The target was a bacterial anti-sigma factor antagonist.

Target sequence: MSNFSVHSRAAHSAHDVAVHVLDLEGELDAHTASDLEAAFEQCRAEDHHHIIVNGADLDYISSAGLGVFMAYVEDVREAGGDIKIANLKPKVYNVFDLLGFPMLFDIEDTEEEALARFEENAEDAPEPSDAPGENRIA

Starting binder sequence: MTVDEFLEAFAKNLKIFIKDYLKYGENSKYSKEDRERIFELGVKLYKRWPKYFQDEVVSNFLEYLISQ

Predicted starting complex, target first:
Amino acid sequence: MSNFSVHSRAAHSAHDVAVHVLDLEGELDAHTASDLEAAFEQCRAEDHHHIIVNGADLDYISSAGLGVFMAYVEDVREAGGDIKIANLKPKVYNVFDLLGFPMLFDIEDTEEEALARFEENAEDAPEPSDAPGENRIA
Amino acid sequence: MTVDEFLEAFAKNLKIFIKDYLKYGENSKYSKEDRERIFELGVKLYKRWPKYFQDEVVSNFLEYLISQ
Repeated sequence: MSNFSVHSRAAHSAHDVAVHVLDLEGELDAHTASDLEAAFEQCRAEDHHHIIVNGADLDYISSAGLGVFMAYVEDVREAGGDIKIANLKPKVYNVFDLLGFPMLFDIEDTEEEALARFEENAEDAPEPSDAPGENRIA
Repeated sequence: MTVDEFLEAFAKNLKIFIKDYLKYGENSKYSKEDRERIFELGVKLYKRWPKYFQDEVVSNFLEYLISQ
């Protein structure tokens, strides 16, 4: 039995945004990183540019696994999409956080929240067109 | 944030981690596991995007790791 697998599926979207979900299971390391690479390549070949990586069953990630995310995110964004991440277990999230990945990727607690991030960016985000200017951070 | 901006920030933070390790070794506030993750990713990013890692302390340390 493999200690890592990727399962592909479509997600439902309220606004006709096609979203593709990659369900990760097991341990993503140098030995298994090629399986995630293959999944991203298949997304590219099938024109799936709105991708959610579901980490609910992801038990471990190494630098090789993180490198795969880095290798594909620019291409996906250039195609008009994004790679969003959901359901990371706390220990795995801490690895992403340690390395600064939340500044590069949208990482949400749930798949539903990640899906909503695609929909919010598409339309009807609360728009402050006549709202006060940007609030100062201080 | 763009990948370019991320890499610039990562390299600056990597320098901090390298200096902490060189000064404190195993007495660092970071666990051995976390330290290994940061250095391993640093090596991989350095190999792919070397221009972001040209600081002498950073590049010398990463080249040392590669030579192991």

Every structure, gain, loss and tie described here was computed rather than measured.

## Variant 1: F6N and K44W

With F6N and K44W, the binder scored far below the starting design, which served as the first reference. F6, on the binder's first helix, had rested against target M70, G100, F101 and L104, while K44, on the second, had met target S63 and A64. The variant could not be placed reliably. Polar asparagine probably suited the greasy patch poorly, and tryptophan may have been too bulky, but their effects could not be separated.

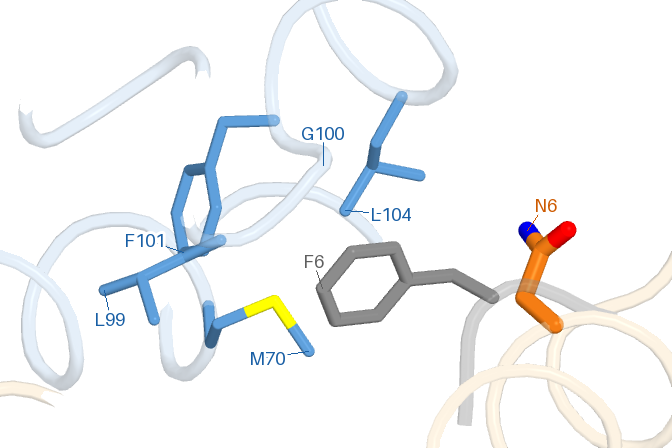
F6N laid onto the reference pose, with the old side chain gray, the new one orange and target residues, including M70, F101 and L104, blue. Each close-up shows one of several predicted models, with close polar atoms joined by dashes; some don't hold up in repeat predictions, and the text doesn't count them.

## Variant 2: F6Y

F6Y was favored by the calculation and was carried forward. Tyrosine kept the ring's contacts and added a hydrogen bond to the backbone of target L99. That bond plausibly outweighed the loss of contact between binder L41 and target F101.

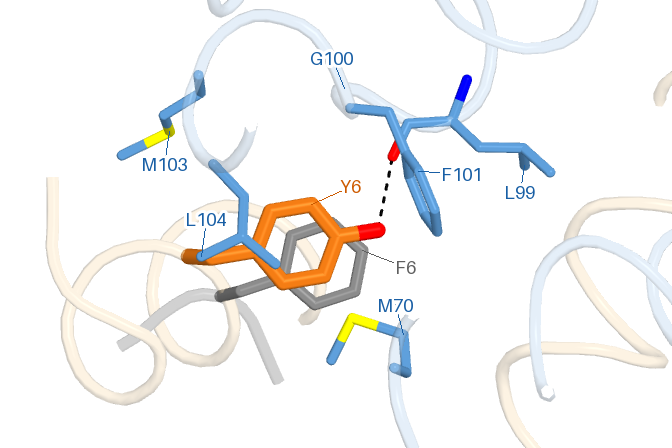
F6Y among target M70, L99, G100, F101 and L104.

## Variant 3: A9S and R48F

The pair A9S and R48F made the design far less likely to bind, by the model. Serine, like alanine, only grazed target M103 from the first helix. On the second, R48 had brushed target A71, whereas phenylalanine found no lasting partner. These small contact changes did not explain so large a drop.

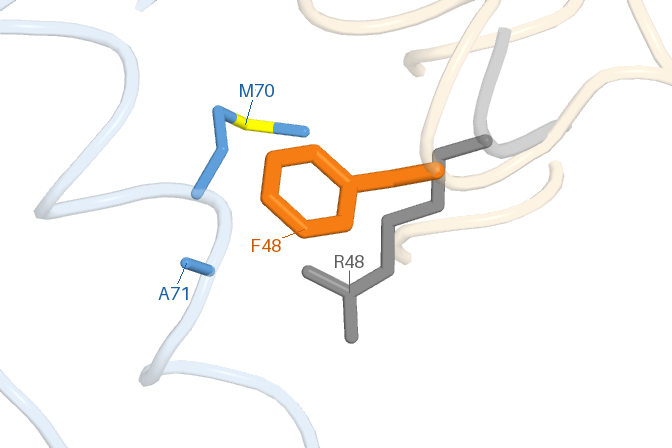
R48F with target M70 and A71.

## Variant 4: I38A

I38A was expected to hurt greatly. From the second helix, isoleucine had leaned on target L98 and L99, but alanine scarcely reached L99. These leucines apparently needed a larger nonpolar side chain to cover them.

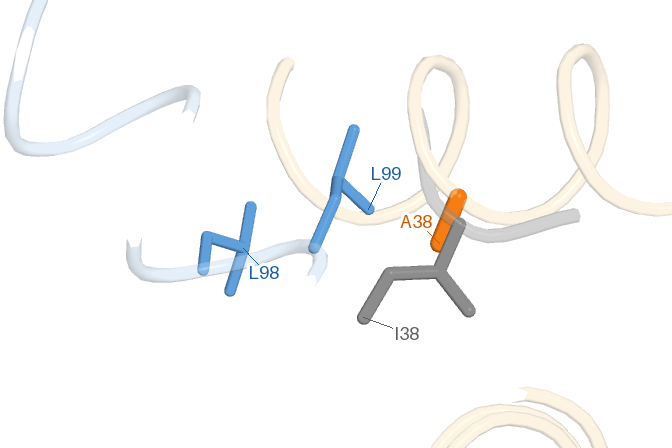
I38A with target L98 and L99.

## Variant 5: D34R

The D34R variant scored far below the reference. Aspartate, on the second helix, had sat against target L98, and with arginine no dependable binding arrangement emerged. Either the added length or the reversed charge could have been responsible.

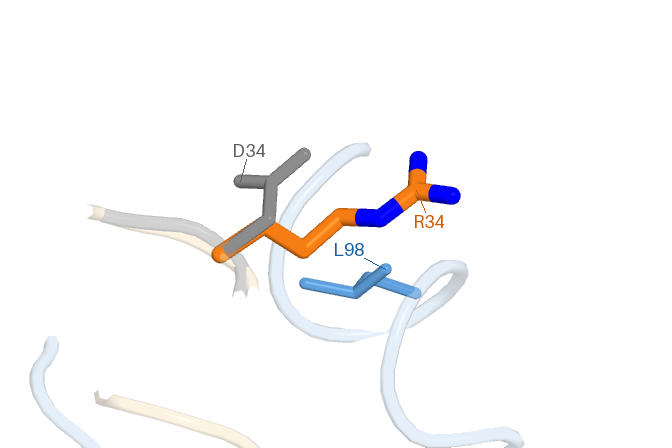
D34R laid onto the reference pose, with target L98.

## Variant 6: E40K

E40K was expected to give a weaker binder. Both side chains only skimmed target S63 from the second helix. Although binder M1 gained a backbone hydrogen bond with target R77, the design lost ground, a result the contacts left unexplained.

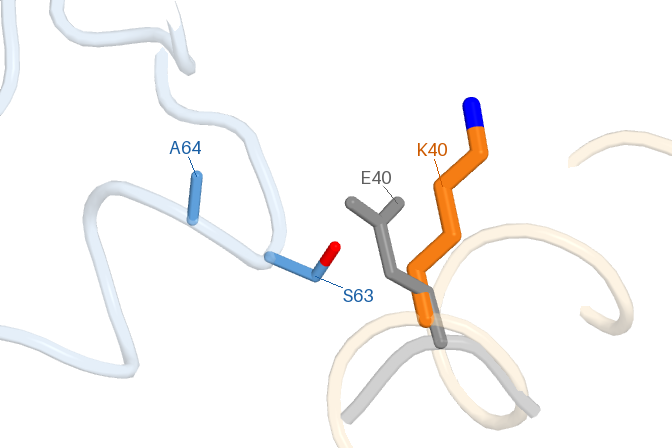
E40K with target S63 and A64.

## Variant 7: Y6F and E40K

Combining Y6F with E40K was strongly disfavored by the calculation, and the binder's position became uncertain. Phenylalanine lacked the hydroxyl for bonding to the backbone of target L99. Because E40K alone had cost less, this result supported the value of tyrosine at binder position 6.

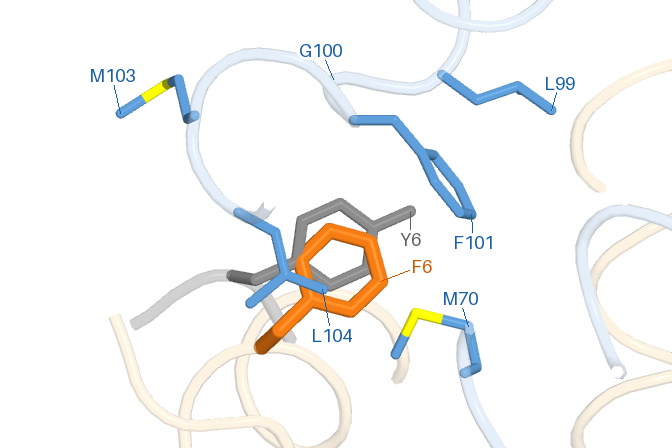
Y6F with target M70, L99, F101 and L104.

## Variant 8: D34I

By the model, D34I left the design much less likely to bind. Isoleucine might seem a natural partner for target L98, which aspartate had touched, yet no convincing complex formed. With both a basic and a nonpolar replacement faring badly, binder position 34 seemed to prefer a short, acidic side chain.

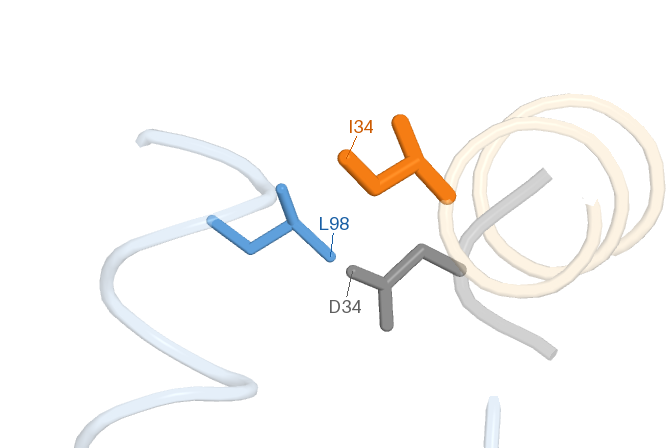
D34I with target L98.

## Variant 9: R37Y

R37Y scored far above the reference and joined F6Y in the new one. Arginine, on the second helix, had contacted target V95 and L98 and shared a backbone hydrogen bond with S63. Tyrosine instead bonded to the backbone of target I61 and settled against S62, L66 and V95. A rigid ring with a polar tip probably suited this mix of nonpolar surface and accessible backbone. Elsewhere, binder F10, N13 and F17 gained contact with target I137, while binder I38 lost touch with target L99.

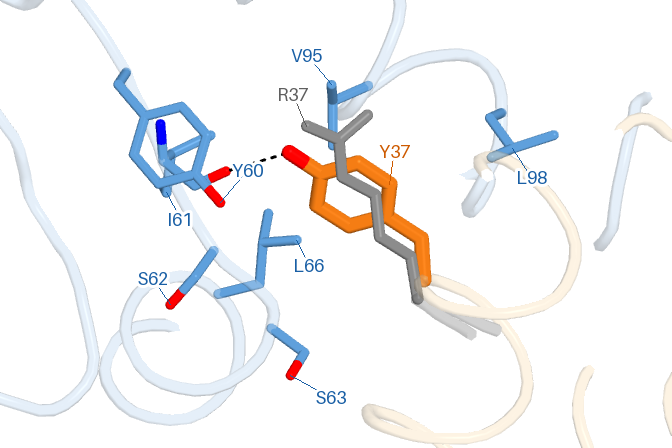
R37Y with target I61, S62, S63, L66 and V95.

## Variant 10: F17K

The calculation disfavored F17K. Phenylalanine, on the first helix, had lain against target I137; lysine instead reached target L99 and bonded to the backbone of L98. The binder shifted and made other new contacts, but its Y6 lost both target M70 and the bond to L99, and its M1 left target M103. The gains apparently did not repay those losses.

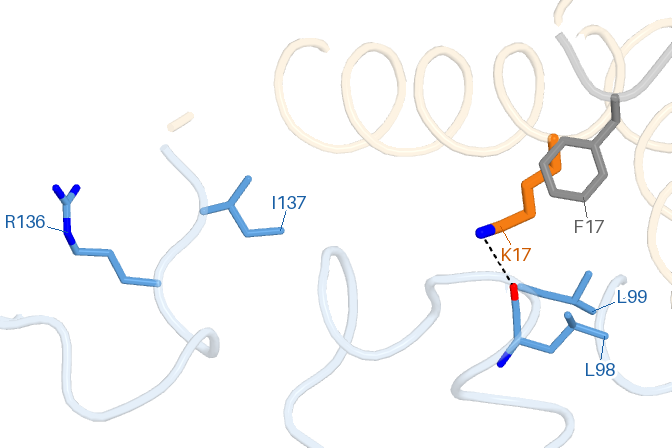
F17K with target L98, L99 and I137.

## Variant 11: F17V and E40G

Together, F17V and E40G were expected to make a stronger binder, and both entered the reference. Valine kept only faint contact with target I137, and glycine gave up a hydrogen bond that E40 had by then formed with target S63. However, binder L41 regained target F101, and binder R48 bonded to the backbone of target A71. Smaller side chains may have let the helices seat better, though neither mutation could be credited alone.

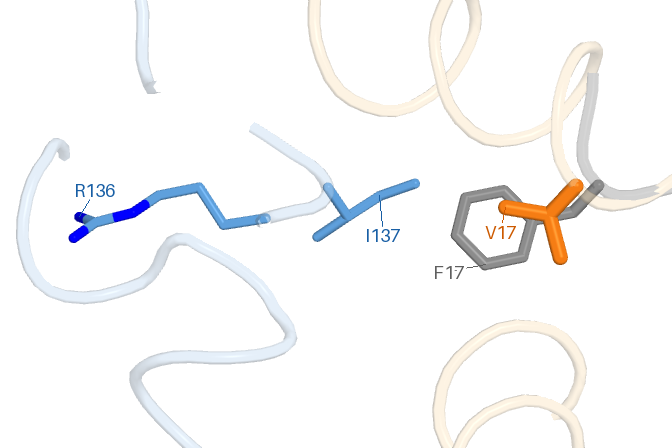
F17V with target R136 and I137.

## Variant 12: M1L

M1L, at the binder's amino terminus, was expected to hurt. Leucine preserved methionine's contact and backbone pairing with target M103, and even added a backbone hydrogen bond with target R77. The contacts offered no clear reason for the decline.

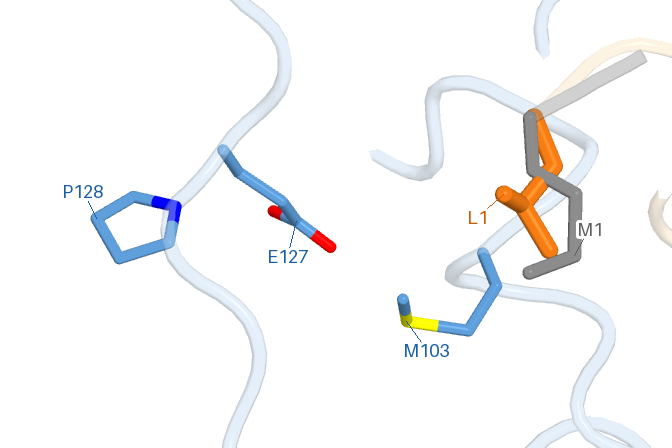
M1L with target M103, E127 and P128.

## Variant 13: A9K

A9K scored about level with the reference and was not kept. Alanine had lightly touched target I137 and A138, and lysine was just as loosely associated with target M103. This peripheral position seemed to have room for a long side chain without rewarding it.

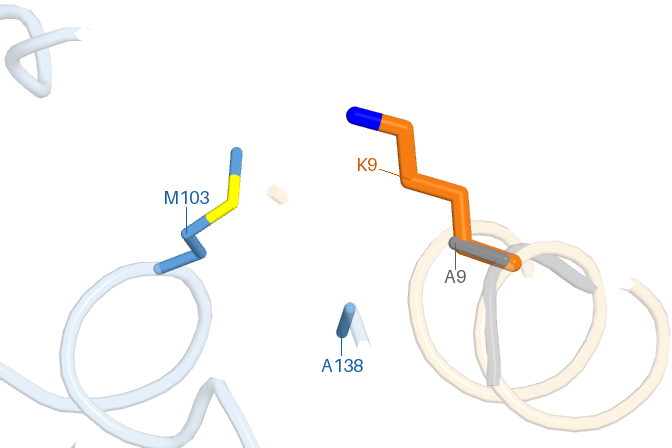
A9K with target M103 and A138.

## Variant 14: F10H and G40N

A much weaker binder was expected from F10H with G40N. Phenylalanine had rested on target I137, whereas histidine only brushed L99, and asparagine lost glycine's marginal contact with target S63. The binder moved, separating its I38 from target L98 and breaking the bond from its R48 to target A71. A more polar ring or the loss of glycine's compactness could each have unsettled the fit.

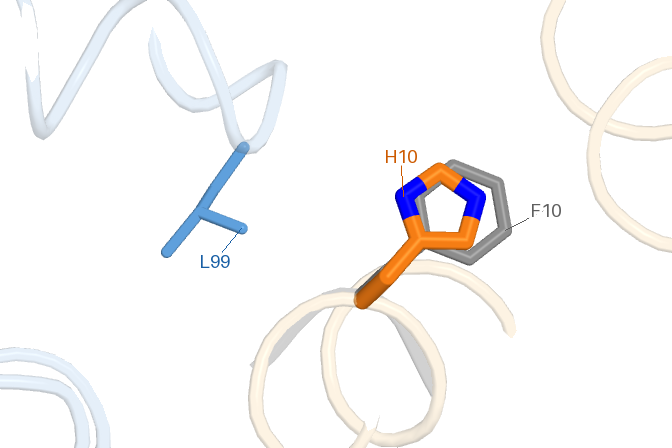
F10H with target L99, the old binder laid onto the new pose.

## Variant 15: L45N and Q54E

The variant carrying L45N and Q54E scored below the reference. Leucine, on the second helix, had pressed against target M70, which asparagine hardly reached, although binder L7 picked up contact there. Binder position 54, in a loop, had no stable target partner before or after. Lost nonpolar packing was a plausible cause, but the added charge could not be excluded.

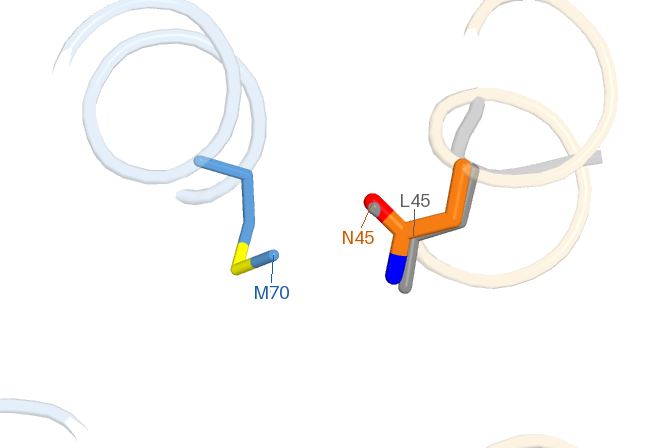
L45N with target M70.

## Variant 16: W49Y

W49Y was expected neither to help nor to hurt, and the reference stood. In this binder loop, tyrosine exchanged tryptophan's packing against target M70 for a hydrogen bond to the same residue's backbone, apparently an even trade.

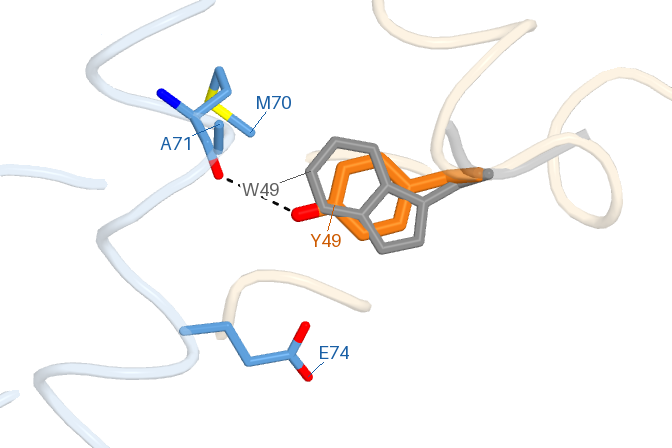
W49Y with target M70, A71 and E74.

## Variant 17: M1F and L45M

With M1F and L45M, the design was less likely to bind, by the model. Phenylalanine retained the packing and backbone bond with target M103, methionine still met target M70, and binder Y6 gained contact with target M103. These contacts did not reveal which mutation was costly, or why.

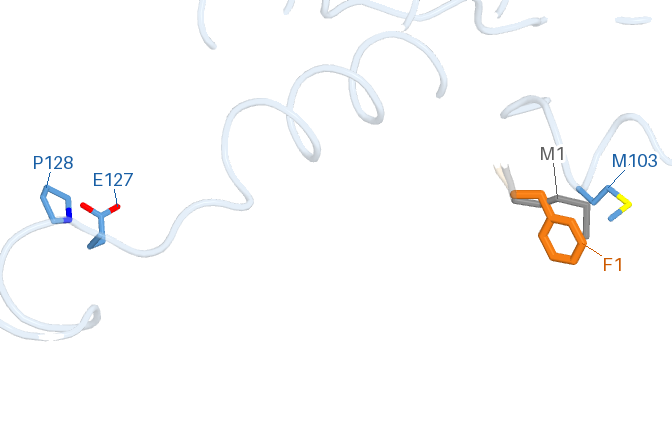
M1F with target M103, E127 and P128.

## The final design

The best design overall was variant 11, which carried F6Y, F17V, R37Y and E40G. It scored far above the start, and its interface was predicted with confidence.

Final binder sequence: MTVDEYLEAFAKNLKIVIKDYLKYGENSKYSKEDREYIFGLGVKLYKRWPKYFQDEVVSNFLEYLISQ

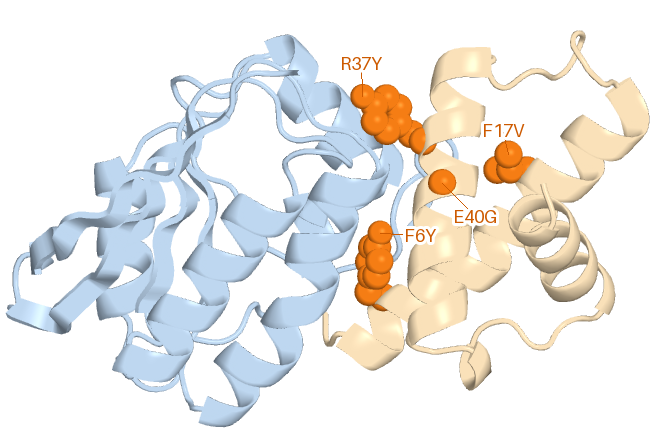
The final complex, with the target pale blue, the binder pale orange and side chains that differ from the start as orange spheres.

The predictions favored tyrosine at binder positions 6 and 37, where each ring covered nonpolar surface while its hydroxyl could reach the target backbone, at L99 and I61 respectively. Around them, the preferred binder kept sizable hydrophobic side chains: F10 against target I137, I38 against target L98, L41 against target L66, L99 and F101, and L45 and W49 against target M70, with tyrosine an equal alternative at 49. It also retained its own M1, D34 and R48, and paired valine at 17 with glycine at 40.

The calculations argued against shrinking binder I38 to alanine, replacing D34 with arginine or isoleucine, placing lysine at 17 or 40, and exchanging M1 for leucine. Asparagine at 6 or 45 and histidine at 10 also looked unfavorable, although each was tested only alongside another mutation. Extra hydrogen bonds did not by themselves improve predicted binding; they were favored when the surrounding nonpolar packing largely held.